Substitutions in a minibinder against Streptomyces Immunity protein 26

Target, Immunity protein 26 from Streptomyces: MLRKYGNGDVFSIPVTDEKKSIAQVVEKLRGNVLLAVFSELLDVDDSRDVESFELDQPIFLLETMDLRIKDGIWSALGNREVSRNIVPPEYKVWVEPPGEYRIQDIRGNVGVAISAQRASEMKLQKSFSPAVVEAALRGFHGFGPWRPAFDELTF

Starting 83-residue minibinder: QLNEKEKKEFVKLLKEVIEEFKKQGGEFDVDKFSPEFKKKVDRFFVLLDKGAENDEFMGFPQEENFIIYPLHDAHLNFLKREQ

Predicted complex (target, then binder):
């Protein structure tokens, strides 16, 4: 069944067979989402109302494919207004000509040139599979290893 | 985690997906997918998921995502029809 979703929708994400966490769609994009992931660790049978969760301080902020939202593996919990504390990331992109880094937003719009020093502090735009989000949640909560590559999901 | 054989298989499948995208003119039409290609798409998404445990296959740049996203929509479409 193909599930629909939109901005502010909150989902549970399986972490282990016994535990789940929660995430929120900050921005629906083309085939992917900007996703905020939170530190909540819940028993899988937890039935708390979406209004009871703290959605102000995500542990991860990343673009991910909407695969598990559409197939329902990430279960919808409701909708909440996205916190003002959650600011969409900016990325770097290499542009030739003239051969320089520029700002790129989550929608792919290319902006102003940036210094080499600024660019060294910035990420390239990527989208991660939902399985990566689940693996990083396991690493965060001590159920699996934290791989250094997971740092890319943090802000 | 993908082993070395699976990494080669995944890279080969990605190349085949890119070729089909080009063959169909920059879009996917599920009605033009052969049964053999549908099996490859099934396998592609299995390996994509398993590859989450391999750093080199965790994240995908936009040029690949522009193909993976519509492939995913096509995949869900033909799975729904076959259920």
């Amino acid at each position: 069944m193909l599930r629909k979703y939109g901005n502010g929708d909150v989902f549970s994400i399986p972490v282990t067979d016994e535990k789940k966490s929660i995430a929120q769609v900050v921005e629906k994009l083309r085939g992917n989402v900007l996703l905020a992931v939170f530190s909540e660790l819940l028993d899988v049978d937890d039935s708390r109302d979406v209004e009871s969760f703290e959605l102000d301080q995500p542990i991860f902020l990343l673009e991910t494919m909407d695969l598990r939202i559409k197939d329902g593996i990430w279960s919808a919990l409701g909708n909440r207004e996205v916190s003002r504390n959650i600011v969409p990331p900016e990325y770097k992109v290499w542009v030739e000509p003239p051969g320089e880094y520029r700002i790129q937003d989550i929608r792919g719009n290319v902006g102003v040139a940036i210094s080499a020093q600024r660019a060294s502090e910035m990420k390239l735009q990527k989208s991660f599979s939902p399985a990566v989000v689940e693996a990083a949640l396991r690493g965060f909560h001590g159920f699996g290893p934290w791989r250094p590559a997971f740092d890319e999901l943090t802000f | 985690q993908l082993n070395e054989k699976e990494k080669k298989e995944f890279v080969k499948l990605l190349k085949e997906v890119i070729e089909e995208f080009k063959k169909q003119g920059g879009e996917f039409d599920v009605d033009k997918f052969s049964p053999e290609f549908k099996k490859k798409v099934d396998r592609f998404f299995v390996l994509l998921d398993k590859g989450a445990e391999n750093d080199e296959f965790m994240g995908f740049p936009q040029e690949e995502n522009f193909i993976i996203y519509p492939l995913h929509d096509a995949h869900l479409n033909f799975l729904k029809r076959e259920q």

All structures and outcomes were computed, and none was measured experimentally.

Trial 1 applied F45W/F60W/N65Y to the starting binder, the first baseline. Its loop residue Phe60 lay against target Met65 and shared a backbone hydrogen bond with target Ser127, Asn65 grazed both, and Phe45 had no lasting target contact. The variant came out far behind in the prediction and had no reliable placement. The larger rings may have caused crowding, but their effects could not be separated.

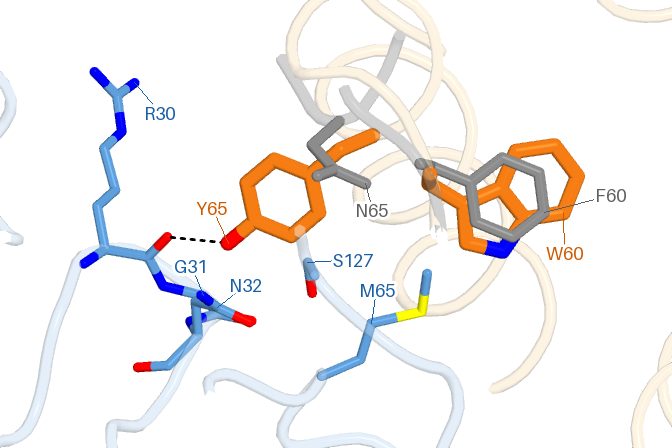
N65Y and F60W near target Asn32, Met65 and Ser127, with old side chains gray, new ones orange and target residues blue. Dashes in these pictures mark polar contacts in a single prediction; a bond that most other predictions lack is treated as absent in the text.

Trial 2 made F60Y alone, at the contact with target Met65. It too fell far behind, with no dependable binding mode. Tyrosine adds only a hydroxyl, suggesting that this site tolerated extra bulk or polarity poorly.

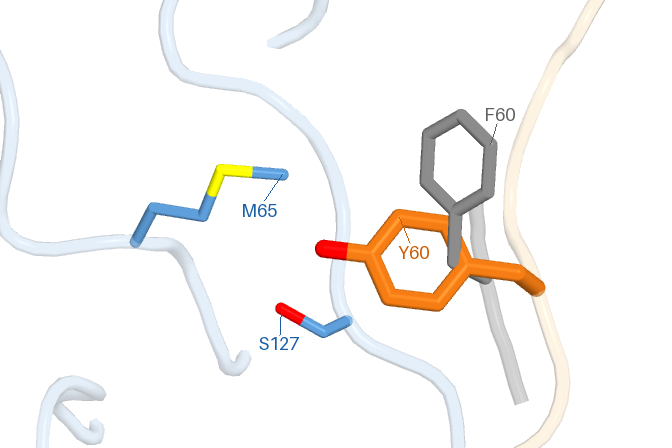
F60Y beside target Met65 and Ser127.

Trial 3 introduced Y69I in helix 3, where the tyrosine touched target Arg30, Gly31, Asn32 and Met65 and hydrogen-bonded to Ser127. It came out far ahead and became the baseline. Ile69 kept only the Gly31, Asn32 and Met65 contacts, while binder Leu48, Asp49 and Asp73 gained packing against target Ser129, Ala131 and Lys70, respectively. The smaller side chain probably let the binder seat better, despite some losses elsewhere.

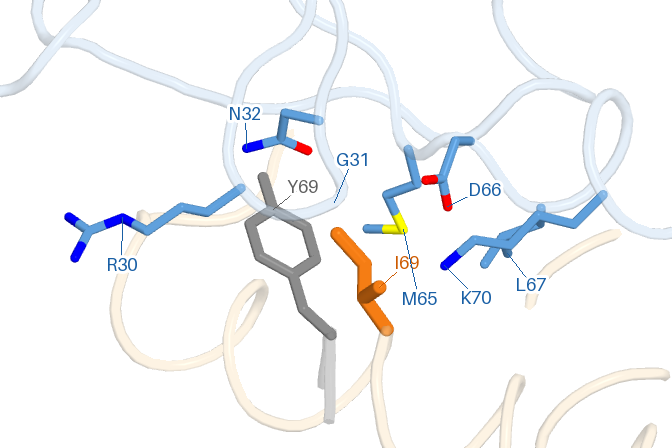
Y69I among target Arg30, Gly31, Asn32 and Met65.

Trial 4 combined Q1M/D55E/N65A. Binder Gln1 brushed target Arg147, binder Asp55 rested on target Ala149, and binder Asn65 now hydrogen-bonded to target Asn32 and Ser127. The prediction put the variant far behind and left its placement uncertain, possibly because those bonds were removed.

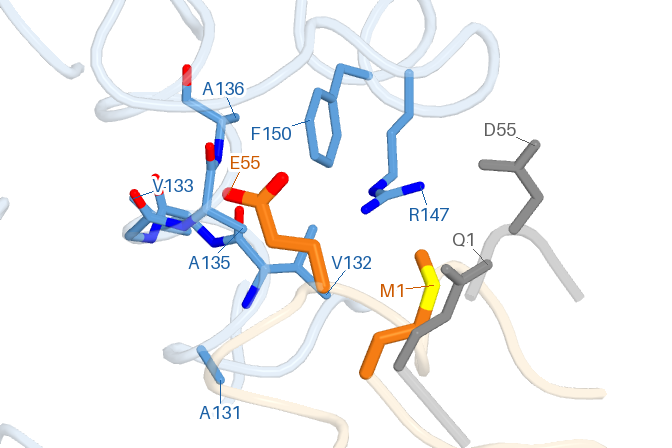
D55E and Q1M, laid onto the earlier design's pose, near target Ala135, Arg147 and Phe150.

Trial 5 isolated N65A, replacing that hydrogen-bonding asparagine in helix 3. This also came out far behind. Alanine scarcely reached target Met65 and Ser127, the binder shifted, and its Asp49 lost a salt bridge to target Arg68. The amide apparently helped hold the binder in register.

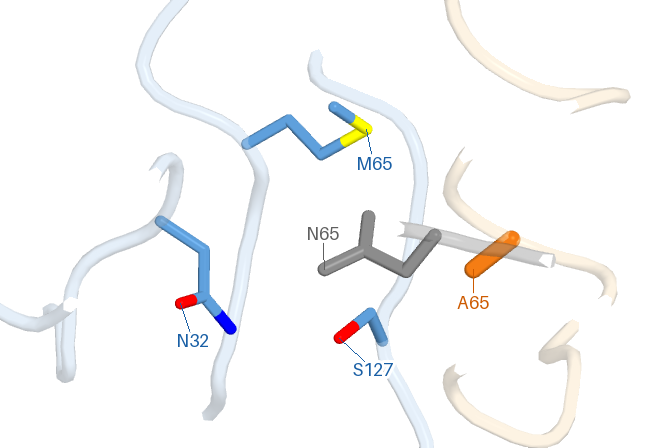
N65A beside target Asn32, Met65 and Ser127.

Trial 6 made F45Y in helix 2, where the phenylalanine only skimmed target Leu67. The result lay far behind the baseline. Tyr45 had no persistent target contact, a change too small to explain the drop.

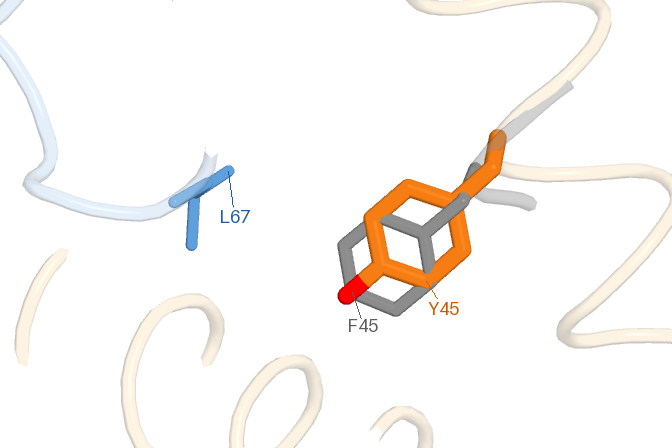
F45Y near target Leu67.

Trial 7 tested M58Q/F60Y/N65S. The binder's loop residue Met58 nestled against target Val132, Ala149 and Phe150, while its Phe60 and Asn65 both engaged target Met65 and Ser127. The variant came out far behind and could not be placed reliably. Added polarity at hydrophobic contacts was a plausible cause, although F60Y alone had already been costly.

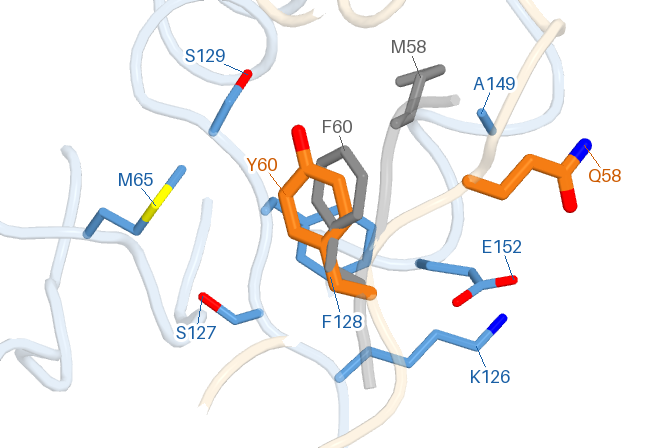
M58Q and F60Y near target Met65, Phe128 and Ala149.

Trial 8 combined Q1M/D55E/F78M. The glutamine had grazed target Arg147, the aspartate had touched target Ala149, and the helix 3 phenylalanine had no regular partner on the target. The variant came out ahead in the prediction and became the baseline. Binder Met1 packed against Arg147, Glu55 stayed on Ala149, and Met78 remained off the interface. Binder Met58 also gained contact with target Phe128 and a backbone hydrogen bond to Ser129. The loop may have fitted more closely, but no single substitution could be credited.

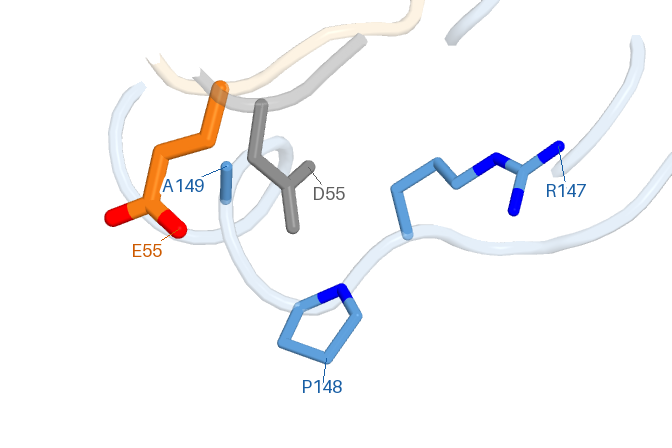
D55E beside target Arg147, Pro148 and Ala149.

Trial 9 repeated N65A on this baseline, where the asparagine bonded to target Asn32 and touched Met65 and Ser127. Again it fell far behind, now without a dependable placement, supporting an anchoring role for the amide.

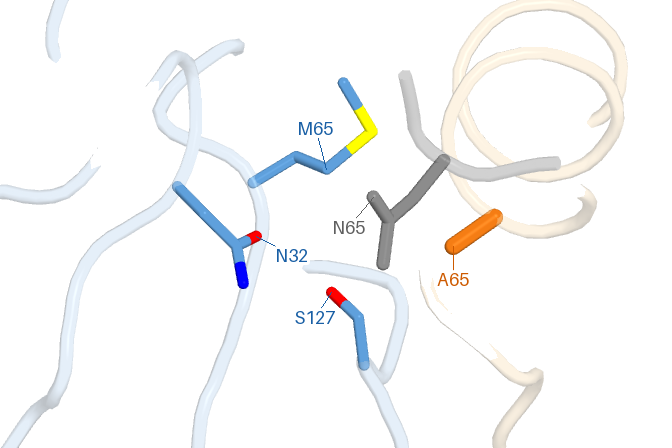
N65A with target Asn32, Met65 and Ser127.

Trial 10 applied E55Y/Q62T/N65Q. The glutamate lay on target Ala149, while the helix 3 glutamine and asparagine hydrogen-bonded to target Gln125 and Asn32, respectively. The combination came out far behind. Tyr55 kept its contact and Gln65 its bond, but Gln65 left target Met65 and Thr62 hardly reached Gln125. Side-chain length may have mattered at either polar position.

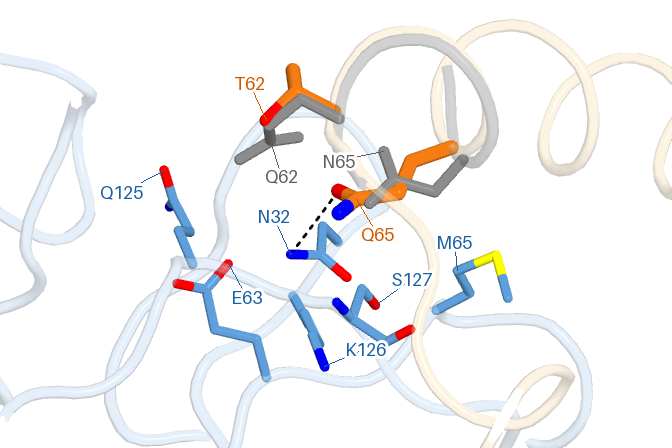
N65Q and Q62T near target Asn32, Met65 and Gln125.

Trial 11 made G59D at a loop glycine lightly touching target Lys126, Ser127 and Phe128. It finished far behind in the prediction. Asp59 packed against Lys126 and Phe128, but binder Met1, Leu48 and Met58 each lost contact with a target partner, suggesting that a side chain here disturbed the loop's seating.

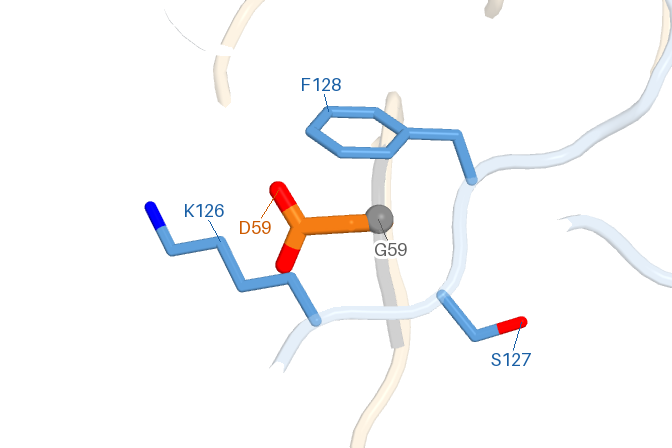
G59D beside target Lys126, Ser127 and Phe128.

Trial 12 isolated Q62T, at the hydrogen bond to target Gln125. The variant came out far behind, with no clear binding mode. The short, branched threonine probably could not match glutamine's reach.

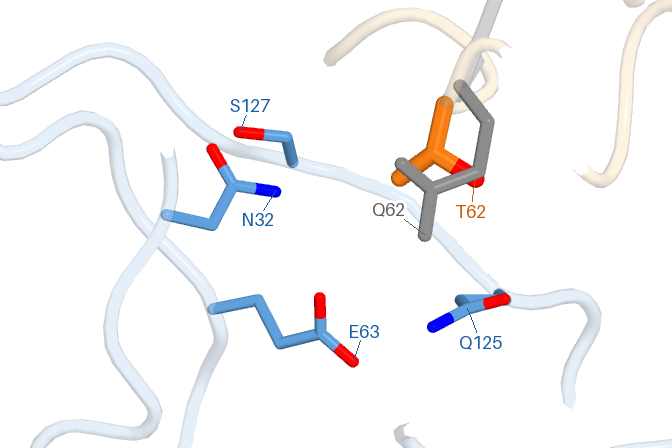
Q62T near target Glu63, Gln125 and Ser127.

Trial 13 combined A52T/E53R/D73L. Binder Ala52 sat against target Ala131 and Val132, while binder Glu53 and Asp73 formed salt bridges with target Arg147 and Lys70, respectively. The prediction ranked the variant far behind and gave no reliable placement. Crowding at position 52, charge repulsion at 53 or a lost salt bridge at 73 could each have contributed.

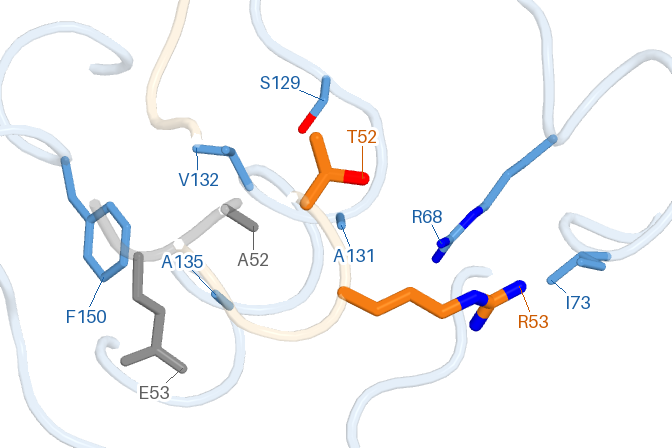
A52T and E53R near target Ala131, Val132 and Ala135.

Trial 14 made D49L in helix 2, where the aspartate paired with target Arg68 and touched Ala131. It came out far behind, its position on the target unresolved. Leucine cannot form a salt bridge, so the charge pair was probably important.

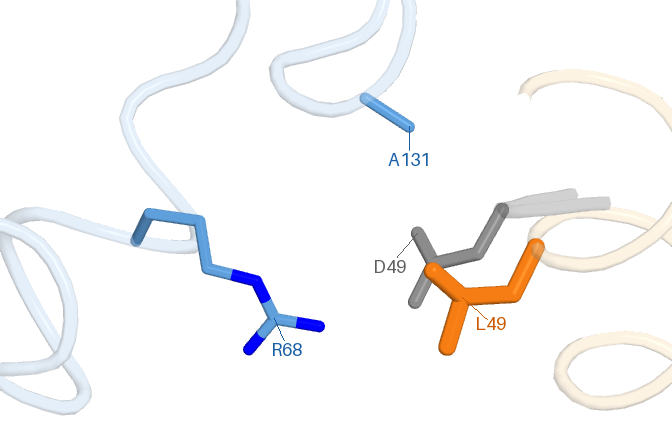
D49L beside target Arg68 and Ala131.

Trial 15 tested E19K/E53N/G59S. In the binder, Glu19 of helix 1 lay off the interface, Glu53 paired with target Arg147, and Gly59 skimmed the target's Lys126 to Phe128 stretch. The variant came out behind. Lys19 found no partner, Asn53 made a hydrogen bond in place of the salt bridge, and Ser59 packed against target Lys126 and Phe128 as binder Met58 lost Phe128. Either loop substitution might have accounted for the decline.

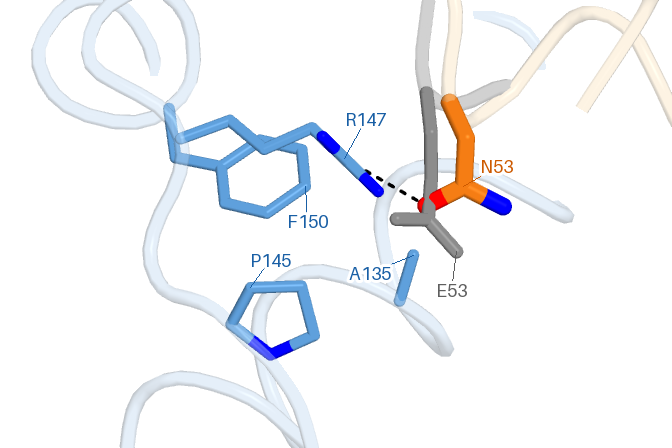
E53N near target Ala135 and Arg147.

Trial 16 introduced F60E at the ring resting on target Met65. It fell far behind, without a trustworthy placement. Like F60Y, this suggested a preference for a nonpolar side chain.

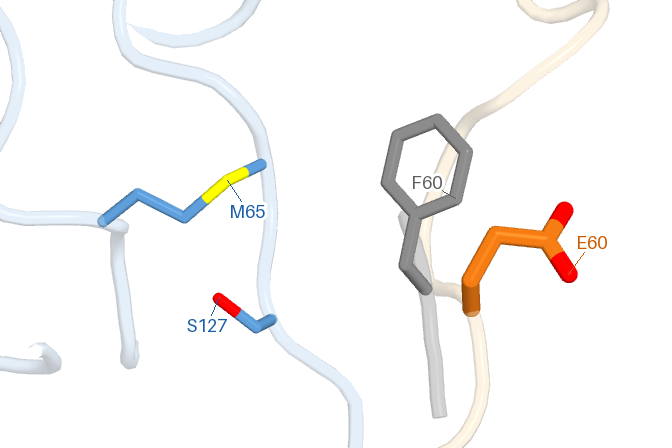
F60E beside target Met65 and Ser127.

Trial 17 applied E53Y/G59S/Q62L, altering the salt bridge to target Arg147, the glycine near target Phe128 and the hydrogen bond to target Gln125. It came out far behind. Tyr53 bonded to target Arg138 instead, Ser59 again met Lys126 and Phe128, and Leu62 touched Gln125 without bonding. The new contacts apparently did not offset the lost polar ones.

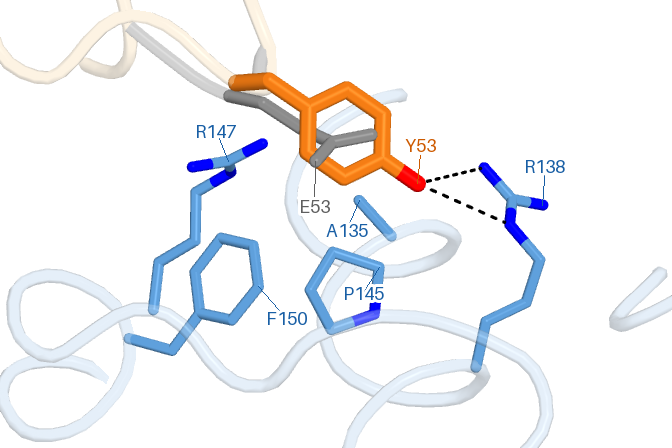
E53Y near target Ala135, Arg138 and Arg147.

Trial 18 made H72F in helix 3, where the histidine lay against target Leu67 and Asp71. It came out about level and was not carried forward. Phe72 kept both contacts, suggesting that the ring mattered more than its polarity.

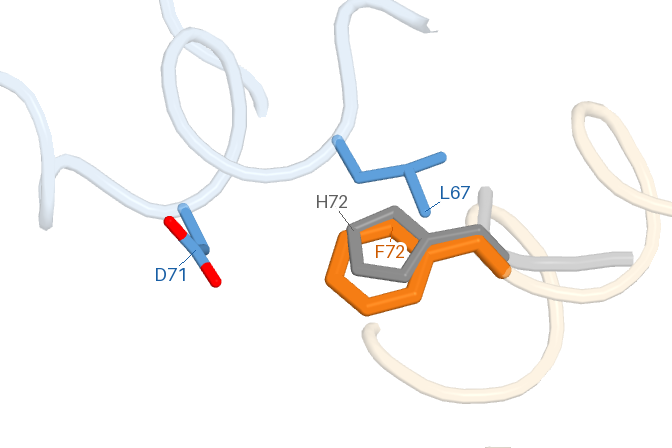
H72F beside target Leu67 and Asp71.

The best design, from trial 8, carried Q1M/D55E/Y69I/F78M and came out far ahead of the start, with a confidently predicted interface: MLNEKEKKEFVKLLKEVIEEFKKQGGEFDVDKFSPEFKKKVDRFFVLLDKGAENEEFMGFPQEENFIIIPLHDAHLNMLKREQ

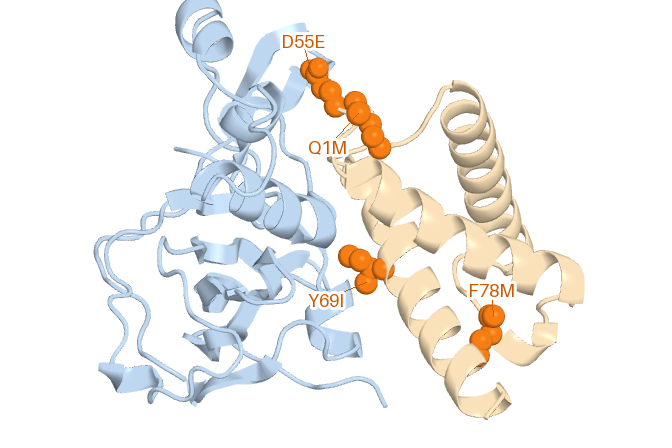
The final complex, with the target pale blue, the binder pale orange and side chains differing from the start as orange spheres.

Overall, the predictions favored hydrophobic binder residues on two target patches: Phe60, Ile68 and a compact Ile69 around target Met65, and Met58 against target Phe128, Val132, Ala149 and Phe150. They also favored the binder amides Gln62 and Asn65, bonded to target Gln125 and Asn32, and acidic binder residues at 49, 53 and 73, facing target Arg68, Arg147 and Lys70. Single substitutions supported the preferences at binder positions 49, 60, 62, 65 and 69, whereas the rest were inferred from contacts or combined substitutions. Binder position 72 accepted either ring tried. The predictions argued against tyrosine at binder positions 45, 60 or 69, glutamate at 60, replacing Gly59, and giving up the amide hydrogen bonds or salt bridges.